Binder design against copper resistance protein B

The target was copper resistance protein B from an unclassified Psychrobacter, possibly a single domain of it.

Target sequence: METDARAYLYTDGQLRLDLGAEYEWRLDQHWVVIPEVGLTAFSKDDHDNGITKGFNEMETEVRLTYETFSRQLAPYVGVSYETALGKARGQRRQENESVDSSSLTAGVKFWF

Starting minibinder sequence: GKMVELEIRNAEGLPYMSQESFDRLIAFVVDMAKNNKEPYVESKIPVIIDGKPKEATVTSEYEANEEGEYQYFRIDL

Predicted complex (target, then binder):
């Protein structure tokens, strides 16, 4: 399992923290299933930009990847789900915005 | 070496995108992959999906270090 943490400091003194985890579930030499989860948190409210202090958002994705024999090409498809957390849920409702959403993703990786 | 990744978000729209719009998006990404060395660029590209005009956002990221180059494009439909 791979984990990551990144921090961003904005010019107005806002601090953003991104936490993530993912796992490569190799079914065989070609097929790989990759569940992933991410969390976003902010140090200050910024209501003009739709930000509330604390944990704001969770995102999760399950990706199905096909690694070609040469590993020069790996197309994938996935399903993602995003939801506001904590105070951010209330703020989205007040602004008449969805508190969550899901979508399809598709992509490809190339190595040279 | 180099790794290039292209990701499409909200891919539900792809089957309904006009061929012209798809070709325009791909041409833009190919051009950026060849010429762009900026670490982060966001561009808005007009597209037609299900006969209606929309705006796709293309985000590109570029990173180079002693181990190689990584280029990532995200298209938000």
């Amino acid at each position: 399992m791979e984990t990551d943490a990144r921090a961003y400091l904005y010019t107005d003194g806002q601090l953003r923290l991104d936490l993530g985890a993912e796992y490569e579930w190799r079914l065989d030499q070609h097929w790989v299933v990759i569940p992933e989860v991410g969390l976003t948190a902010f140090s200050k409210d910024d209501h003009d930009n739709g930000i509330t202090k604390g944990f704001n958002e969770m995102e999760t994705e399950v990706r199905l990847t096909y690694e070609t024999f040469s590993r020069q090409l790996a197309p994938y498809v996935g399903v993602s789900y995003e939801t506001a957390l904590g105070k951010a849920r209330g703020q989205r409702r007040q602004e008449n915005e969805s508190v969550d959403s899901s979508s399809l993703t598709a992509g490809v990786k190339f190595w040279f | 070496g180099k790794m290039v990744e292209l990701e499409i978000r909200n891919a539900e729209g792809l089957p309904y995108m006009s061929q012209e719009s798809f070709d325009r998006l791909i041409a833009f990404v190919v051009d950026m992959a060849k010429n762009n060395k900026e670490p982060y660029v966001e561009s808005k590209i007009p597209v037609i999906i299900d006969g209606k005009p929309k705006e796709a956002t293309v985000t590109s990221e570029y990173e180079a270090n002693e181990e190689g180059e990584y280029q990532y494009f995200r298209i938000d439909l």

All structures and binding effects described here were computed, and none were measured.

The first mutant was E55I. The binder's E55, on its third strand, had no lasting contact with the target. The model said that E55I left the interface intact, and the starting design remained the incumbent. The isoleucine made no lasting contact either, so trading a charge for a hydrophobic group here probably changed nothing the target could sense.

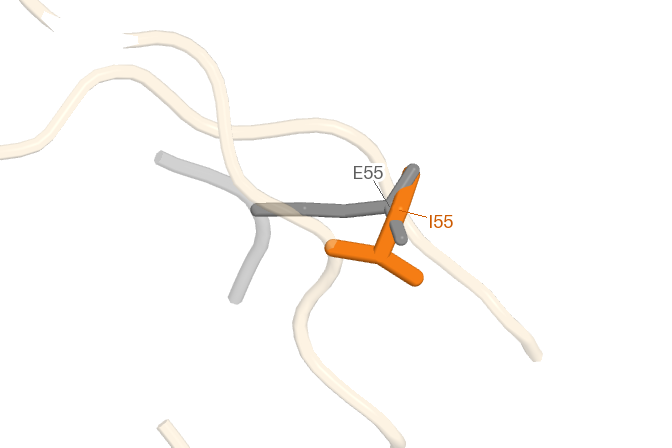
The site of E55I, with no target residue near enough to draw; close-ups show the old side chain in gray, the new one in orange and target residues in blue. The close-ups each come from a single predicted structure, whose polar contacts are dashed; a bond that most other predictions lack is treated as absent in the text.

In M3S/A11S, one swap fell on the binder's first strand, where M3 lay against the target's W111. The other fell in the following loop, where A11 made a backbone hydrogen bond with the target's L104 and rested on L104 and T105. This mutant was predicted to be on par with the incumbent and was not kept. S3 still reached W111, but S11 only grazed the target's S101, S102 and S103. The binder's E12 lost its hold on S103 and L104, while its L14 settled on L104 and its E7 on T105. The loop seemed able to exchange one set of contacts for another at little cost.

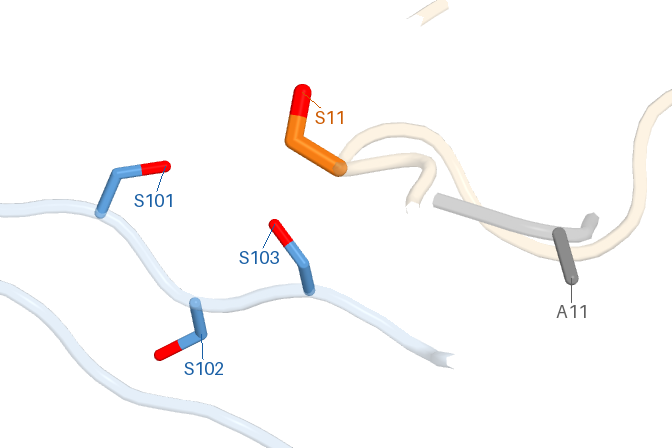
A11S beside the target's S101, S102 and S103, with the old binder laid onto the new pose.

V4I/L6Y/I8L changed alternate residues of the first strand. The binder's V4, L6 and I8 formed backbone hydrogen bonds with the target's F110, V108 and A106, respectively, and V4 also leaned on F112. The computed interaction was undisturbed by these swaps, and the incumbent stayed. The backbone bonds all survived, as one might expect when strands pair through main-chain atoms. Y6 added packing against the target's V108 and F110, while the binder's A11 and E12 lost some of theirs. The extra aromatic surface brought no net benefit in this combination.

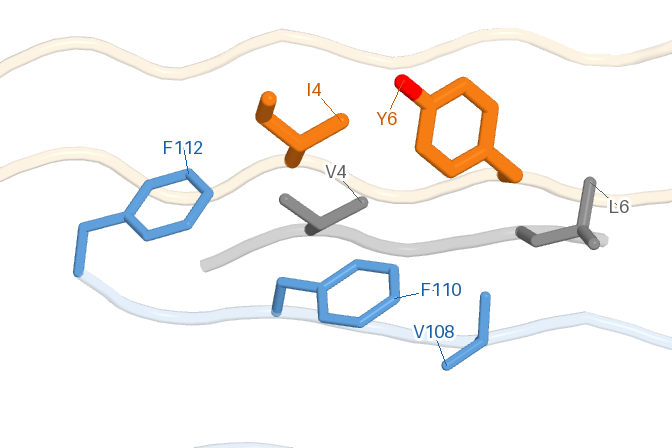
L6Y and V4I with the target's V108, F110 and F112.

M3Q/V4I replaced the binder residues that sat against the target's W111 and F112, the valine also pairing with the backbone of F110. Predicted binding by this mutant resembled that of the incumbent, which was retained. Q3 both lay against W111 and hydrogen-bonded to it, and I4 did what the valine had done. The binder's E7 and R9 picked up contacts with the target's T105 and S103, but A11 let go of L104 and T105. Position 3 thus appeared to accept polar side chains as readily as methionine.

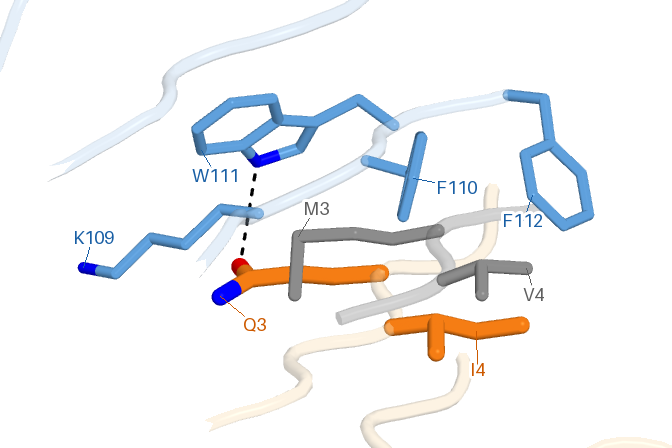
V4I and M3Q with the target's K109, F110, W111 and F112.

In L6Q/N10S/I26M, the binder's L6 had been paired with the backbone of the target's V108, and N10 with that of L104 while also touching S103. I26, in the first helix, had no regular contact with the target. Predicted affinity after these swaps stood above that of the incumbent, and all three were carried forward. Q6 and S10 kept the backbone bonds, S10 gave up S103, and M26 stayed out of the interface. The binder's L14 came to rest on L104 as A11 withdrew, and its R9 moved near the target's like-charged R63. These contacts did not explain the gain, and no single swap could be credited.

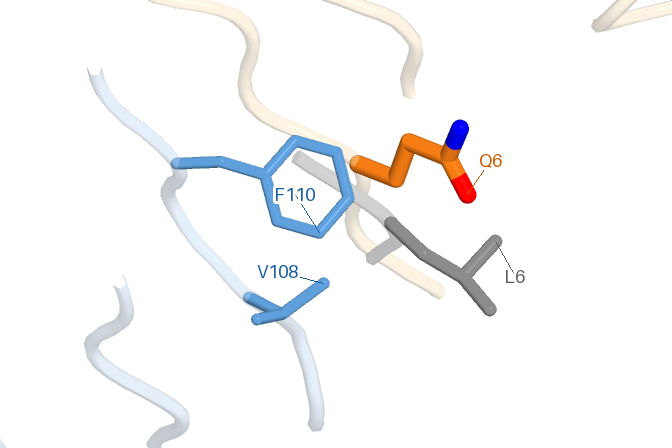
L6Q with the target's V108 and F110.

G13A added a methyl group to a binder loop glycine that only brushed the target's L104. According to the model, the interface held about as well as before, so the swap was dropped. A13 brushed L104 in the same way. The binder's R9 left the target's R63 and formed a salt bridge with E82, while L14 lost L104. A better charge pairing and a lost hydrophobic contact may have canceled out.

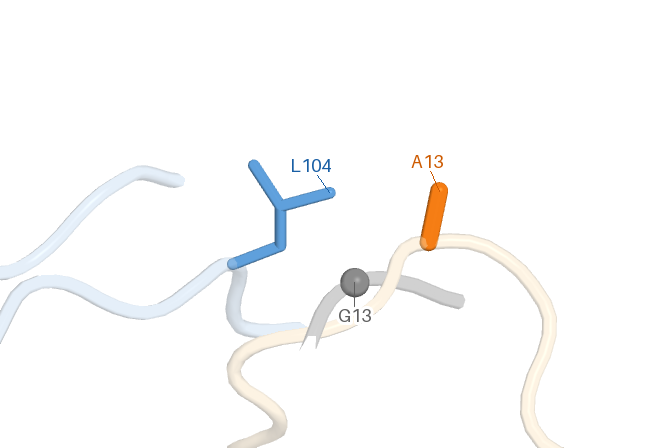
G13A next to the target's L104.

E7H/S10H put two histidines into the first strand. The binder's E7 had formed a salt bridge with the target's R63 and lain against Y76, close to the like-charged E61, while S10 had paired with the backbone of L104. This mutant was likely a far poorer binder than the incumbent in the prediction, and it was discarded. It could not be placed reliably on the target, so its contacts were unknown. A rigid ring may have fitted badly where the flexible glutamate had been, but either histidine could have been responsible.

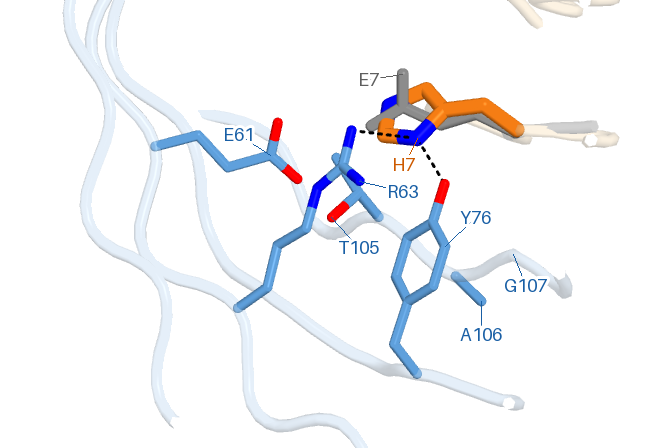
E7H with the target's E61, R63, Y76, T105, A106 and G107.

E5R reversed a charge on the first strand. The binder's E5 had made a salt bridge with the target's R63, hydrogen-bonded to Y76, and lain against Y76 and K109. With E5R, the predicted interaction was reinforced, and this mutant became the incumbent. R5 formed a salt bridge with the target's E61, kept the bond to Y76, and lay along K109 and R63 despite sharing their charge. The binder's E7 exchanged its salt bridge with R63 for a hydrogen bond to Y76. Its R9 left R63 and reached the target's E59, and M3 gained a contact with K109. Arginine probably suited this mixed-charge patch because its long chain could pack against neighbors while its tip reached an acid.

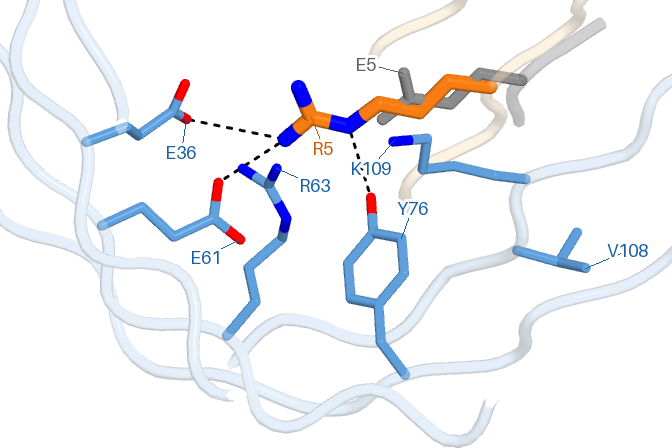
E5R among the target's E36, E61, R63, Y76, V108 and K109.

V4L/E7Y came next. The binder's V4 paired with the backbone of the target's F110 and touched F110 and F112. E7 hydrogen-bonded to the target's Y76 and rested on Y76 and T105, still near E61. Predicted binding by this mutant trailed far behind that of the incumbent, and it was rejected. No trustworthy bound arrangement emerged. A ring at position 7 was again a suspect, although the leucine's share could not be separated.

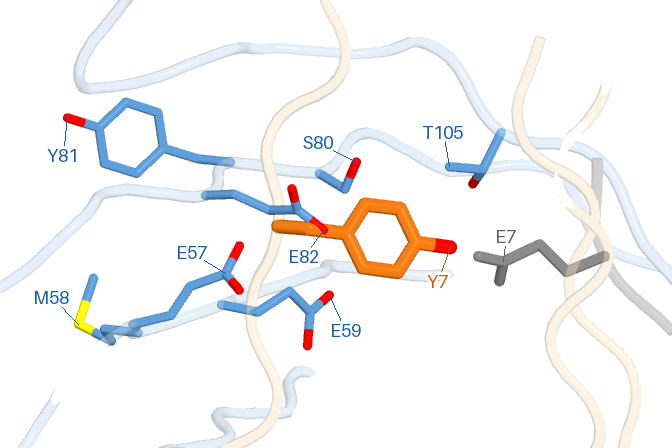
E7Y, with the mutant laid onto the earlier design's pose, near the target's E57, M58, E59, S80, Y81, E82 and T105.

E55I/E67D combined the third-strand swap with a shorter acid in a binder loop. Neither original residue had a persistent contact with the target. Computed affinity stood level with that of the incumbent, and neither swap was kept. The new residues also stayed clear of the target, which probably accounted for the result. Elsewhere, the binder's Y40 gained a hydrogen bond to the target's R16, and P39 lost its contact with the target's Y8.

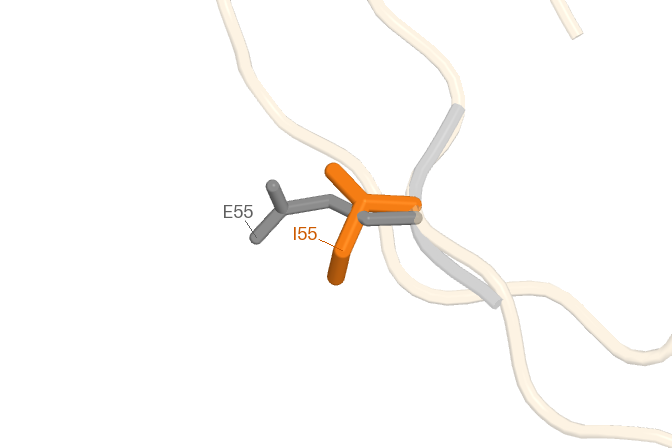
The site of E55I, with no target residue within drawing range.

E7F replaced only the binder glutamate that bonded to the target's Y76 and lay on T105. The model said that this swap greatly weakened the interface, and the incumbent stayed. The mutant had no dependable placement on the target. Here the damage could be assigned to position 7 alone, even though the swap removed an acid from beside the target's E61. Phenylalanine could not make the side-chain hydrogen bond, but histidine and tyrosine have polar groups and their mutants had also fared badly, so ring bulk or the loss of the carboxylate seemed the likelier common cause.

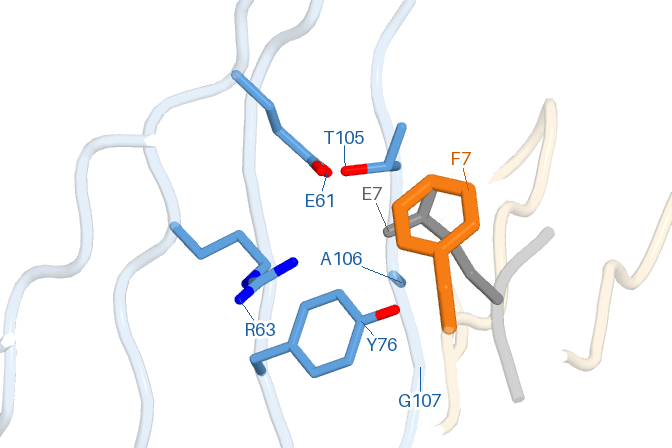
E7F with the target's E61, R63, Y76, T105, A106 and G107.

E12G/S43T altered the loop after the binder's first strand and a site on its second strand. In the incumbent, neither E12 nor S43 touched the target consistently. The mutant was predicted to be about as good a binder as the incumbent and was set aside. G12 just skimmed the target's S102, and T43 remained out of contact. Neither side chain appeared to matter much at the interface.

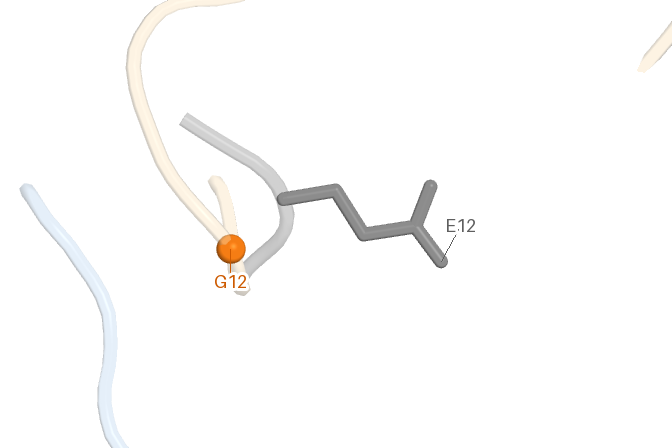
The site of E12G, where no target residue was close enough to include.

In K2L/E7W, the binder's K2 had paired with the backbone of the target's F112 and lain against that residue, while E7 had engaged Y76 and T105. The predicted interaction was severely undermined, and the swaps were discarded. No credible pose was found. Tryptophan fitted the pattern of poorly tolerated rings at position 7, so the result said little about K2L.

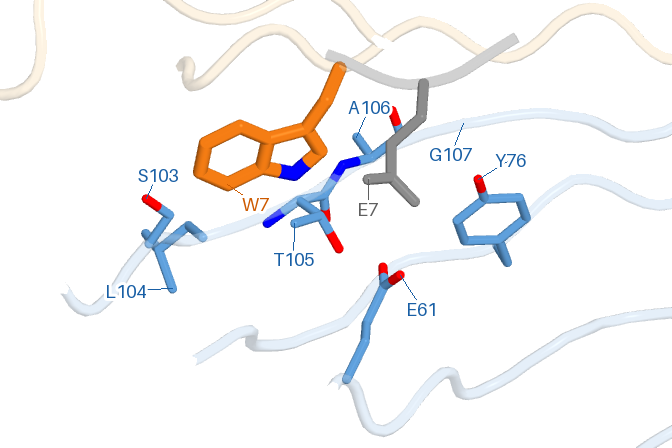
E7W, with the mutant laid onto the earlier design's pose, near the target's E61, Y76, S103, L104, T105, A106 and G107.

Q6L/I49L restored the original leucine at binder position 6, where glutamine had paired with the backbone of the target's V108, and changed I49, a second-strand residue without sustained target contact. Predicted binding by this mutant surpassed that of the incumbent, and both swaps were carried forward. L6 kept the backbone bond, L49 made no lasting contact, and the binder's V4 lost its packing on the target's F110. The contacts offered no explanation, and neither swap was tested alone. The result did suggest that glutamine had not been essential to the earlier gain.

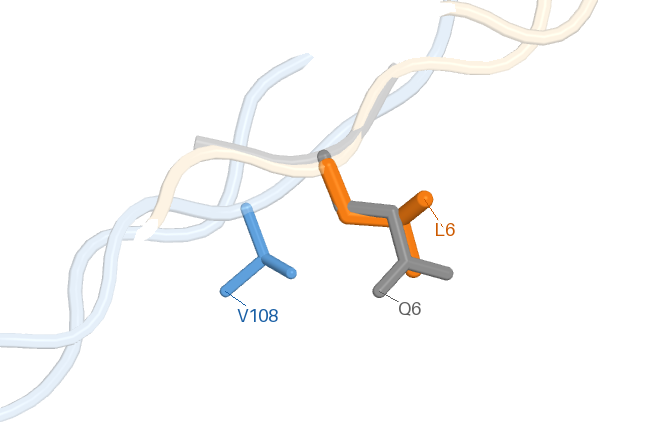
Q6L beside the target's V108.

G1M/V4L changed the binder's first residue, which only grazed the target's F112, and the valine paired with the backbone of F110. Predicted affinity stood below that of the incumbent, so neither swap was adopted. M1 merely brushed W111 and F112, and L4 kept the backbone bond. Farther away, the binder's R74 lost a salt bridge with the target's E82, while the binder's own E61 moved away from the target's like-charged D18. Valine and isoleucine favor strands more than leucine does, which might have mattered at position 4, but V4L was never tested by itself.

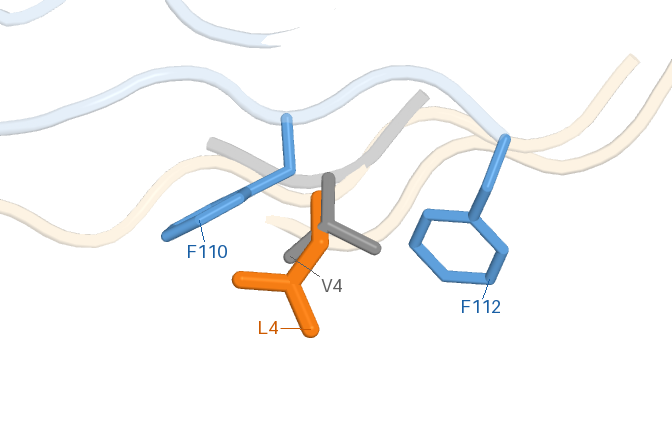
V4L with the target's F110 and F112.

R5Y replaced the binder arginine that formed a salt bridge with the target's E61, bonded to Y76 and lay along R63 and K109. The model said that R5Y sharply weakened the interface, and the arginine was retained. The mutant could not be positioned with any certainty. Glutamate and arginine had both been accommodated here, each with an oppositely charged partner, so the site probably favored a flexible, charged side chain over a rigid, neutral ring.

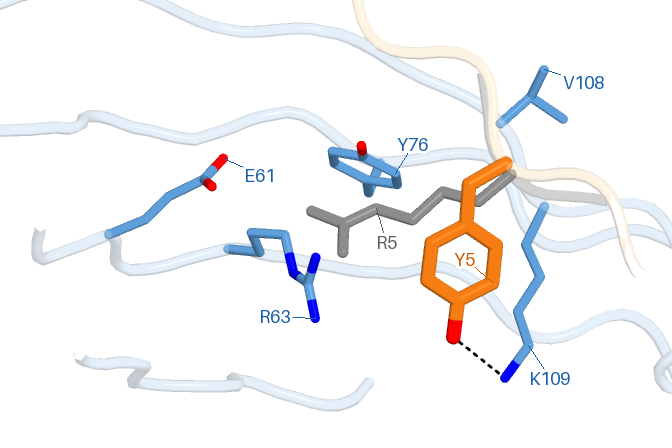
R5Y with the target's E61, R63, Y76, V108 and K109.

The best design overall was the incumbent left by Q6L/I49L. It differed from the start by E5R/N10S/I26M/I49L and was predicted to bind far better, with a confidently modelled interface.

Final sequence: GKMVRLEIRSAEGLPYMSQESFDRLMAFVVDMAKNNKEPYVESKIPVILDGKPKEATVTSEYEANEEGEYQYFRIDL

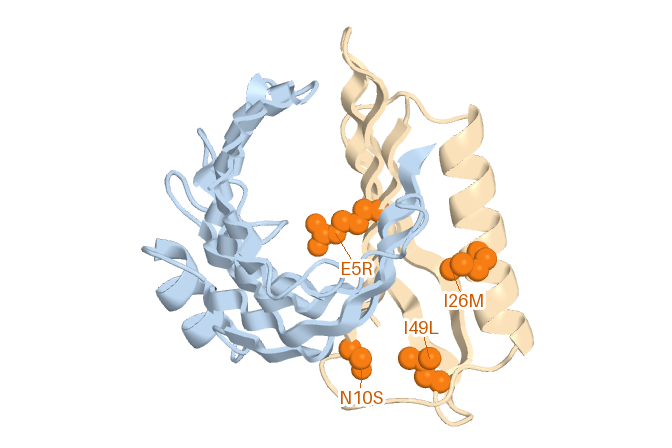
The whole final complex, with the target in pale blue, the binder in pale orange and side chains that differ from the start as orange spheres.

For this target, the predictions favored a binder strand whose positions 2, 4, 6, 8 and 10 paired through the backbone with the target's F112, F110, V108, A106 and L104. These bonds survived several side-chain changes. The best design had lysine at 2, valine at 4, leucine at 6, isoleucine at 8 and serine at 10, and isoleucine was also tolerated at 4. Position 3, against the target's W111, accepted methionine, serine or glutamine.

The clearest side-chain preferences lay in between. The predictions favored arginine at binder position 5, reaching the target's E61 and Y76, and keeping glutamate at 7, against Y76 and T105. The binder's R9 formed salt bridges with the target's E59, E61 and E82. It was never swapped, nor were the supporting binder residues L14 on the target's L104, P39 on Y8, Y40 on Y8 and R16, E61 on R6, and R74 on E82, so their importance remained untested. Swaps at binder positions 11 to 13, 43, 55 and 67 made little predicted difference. Above all, the predictions argued against aromatic rings at positions 5 and 7, and, less firmly, against leucine at 4.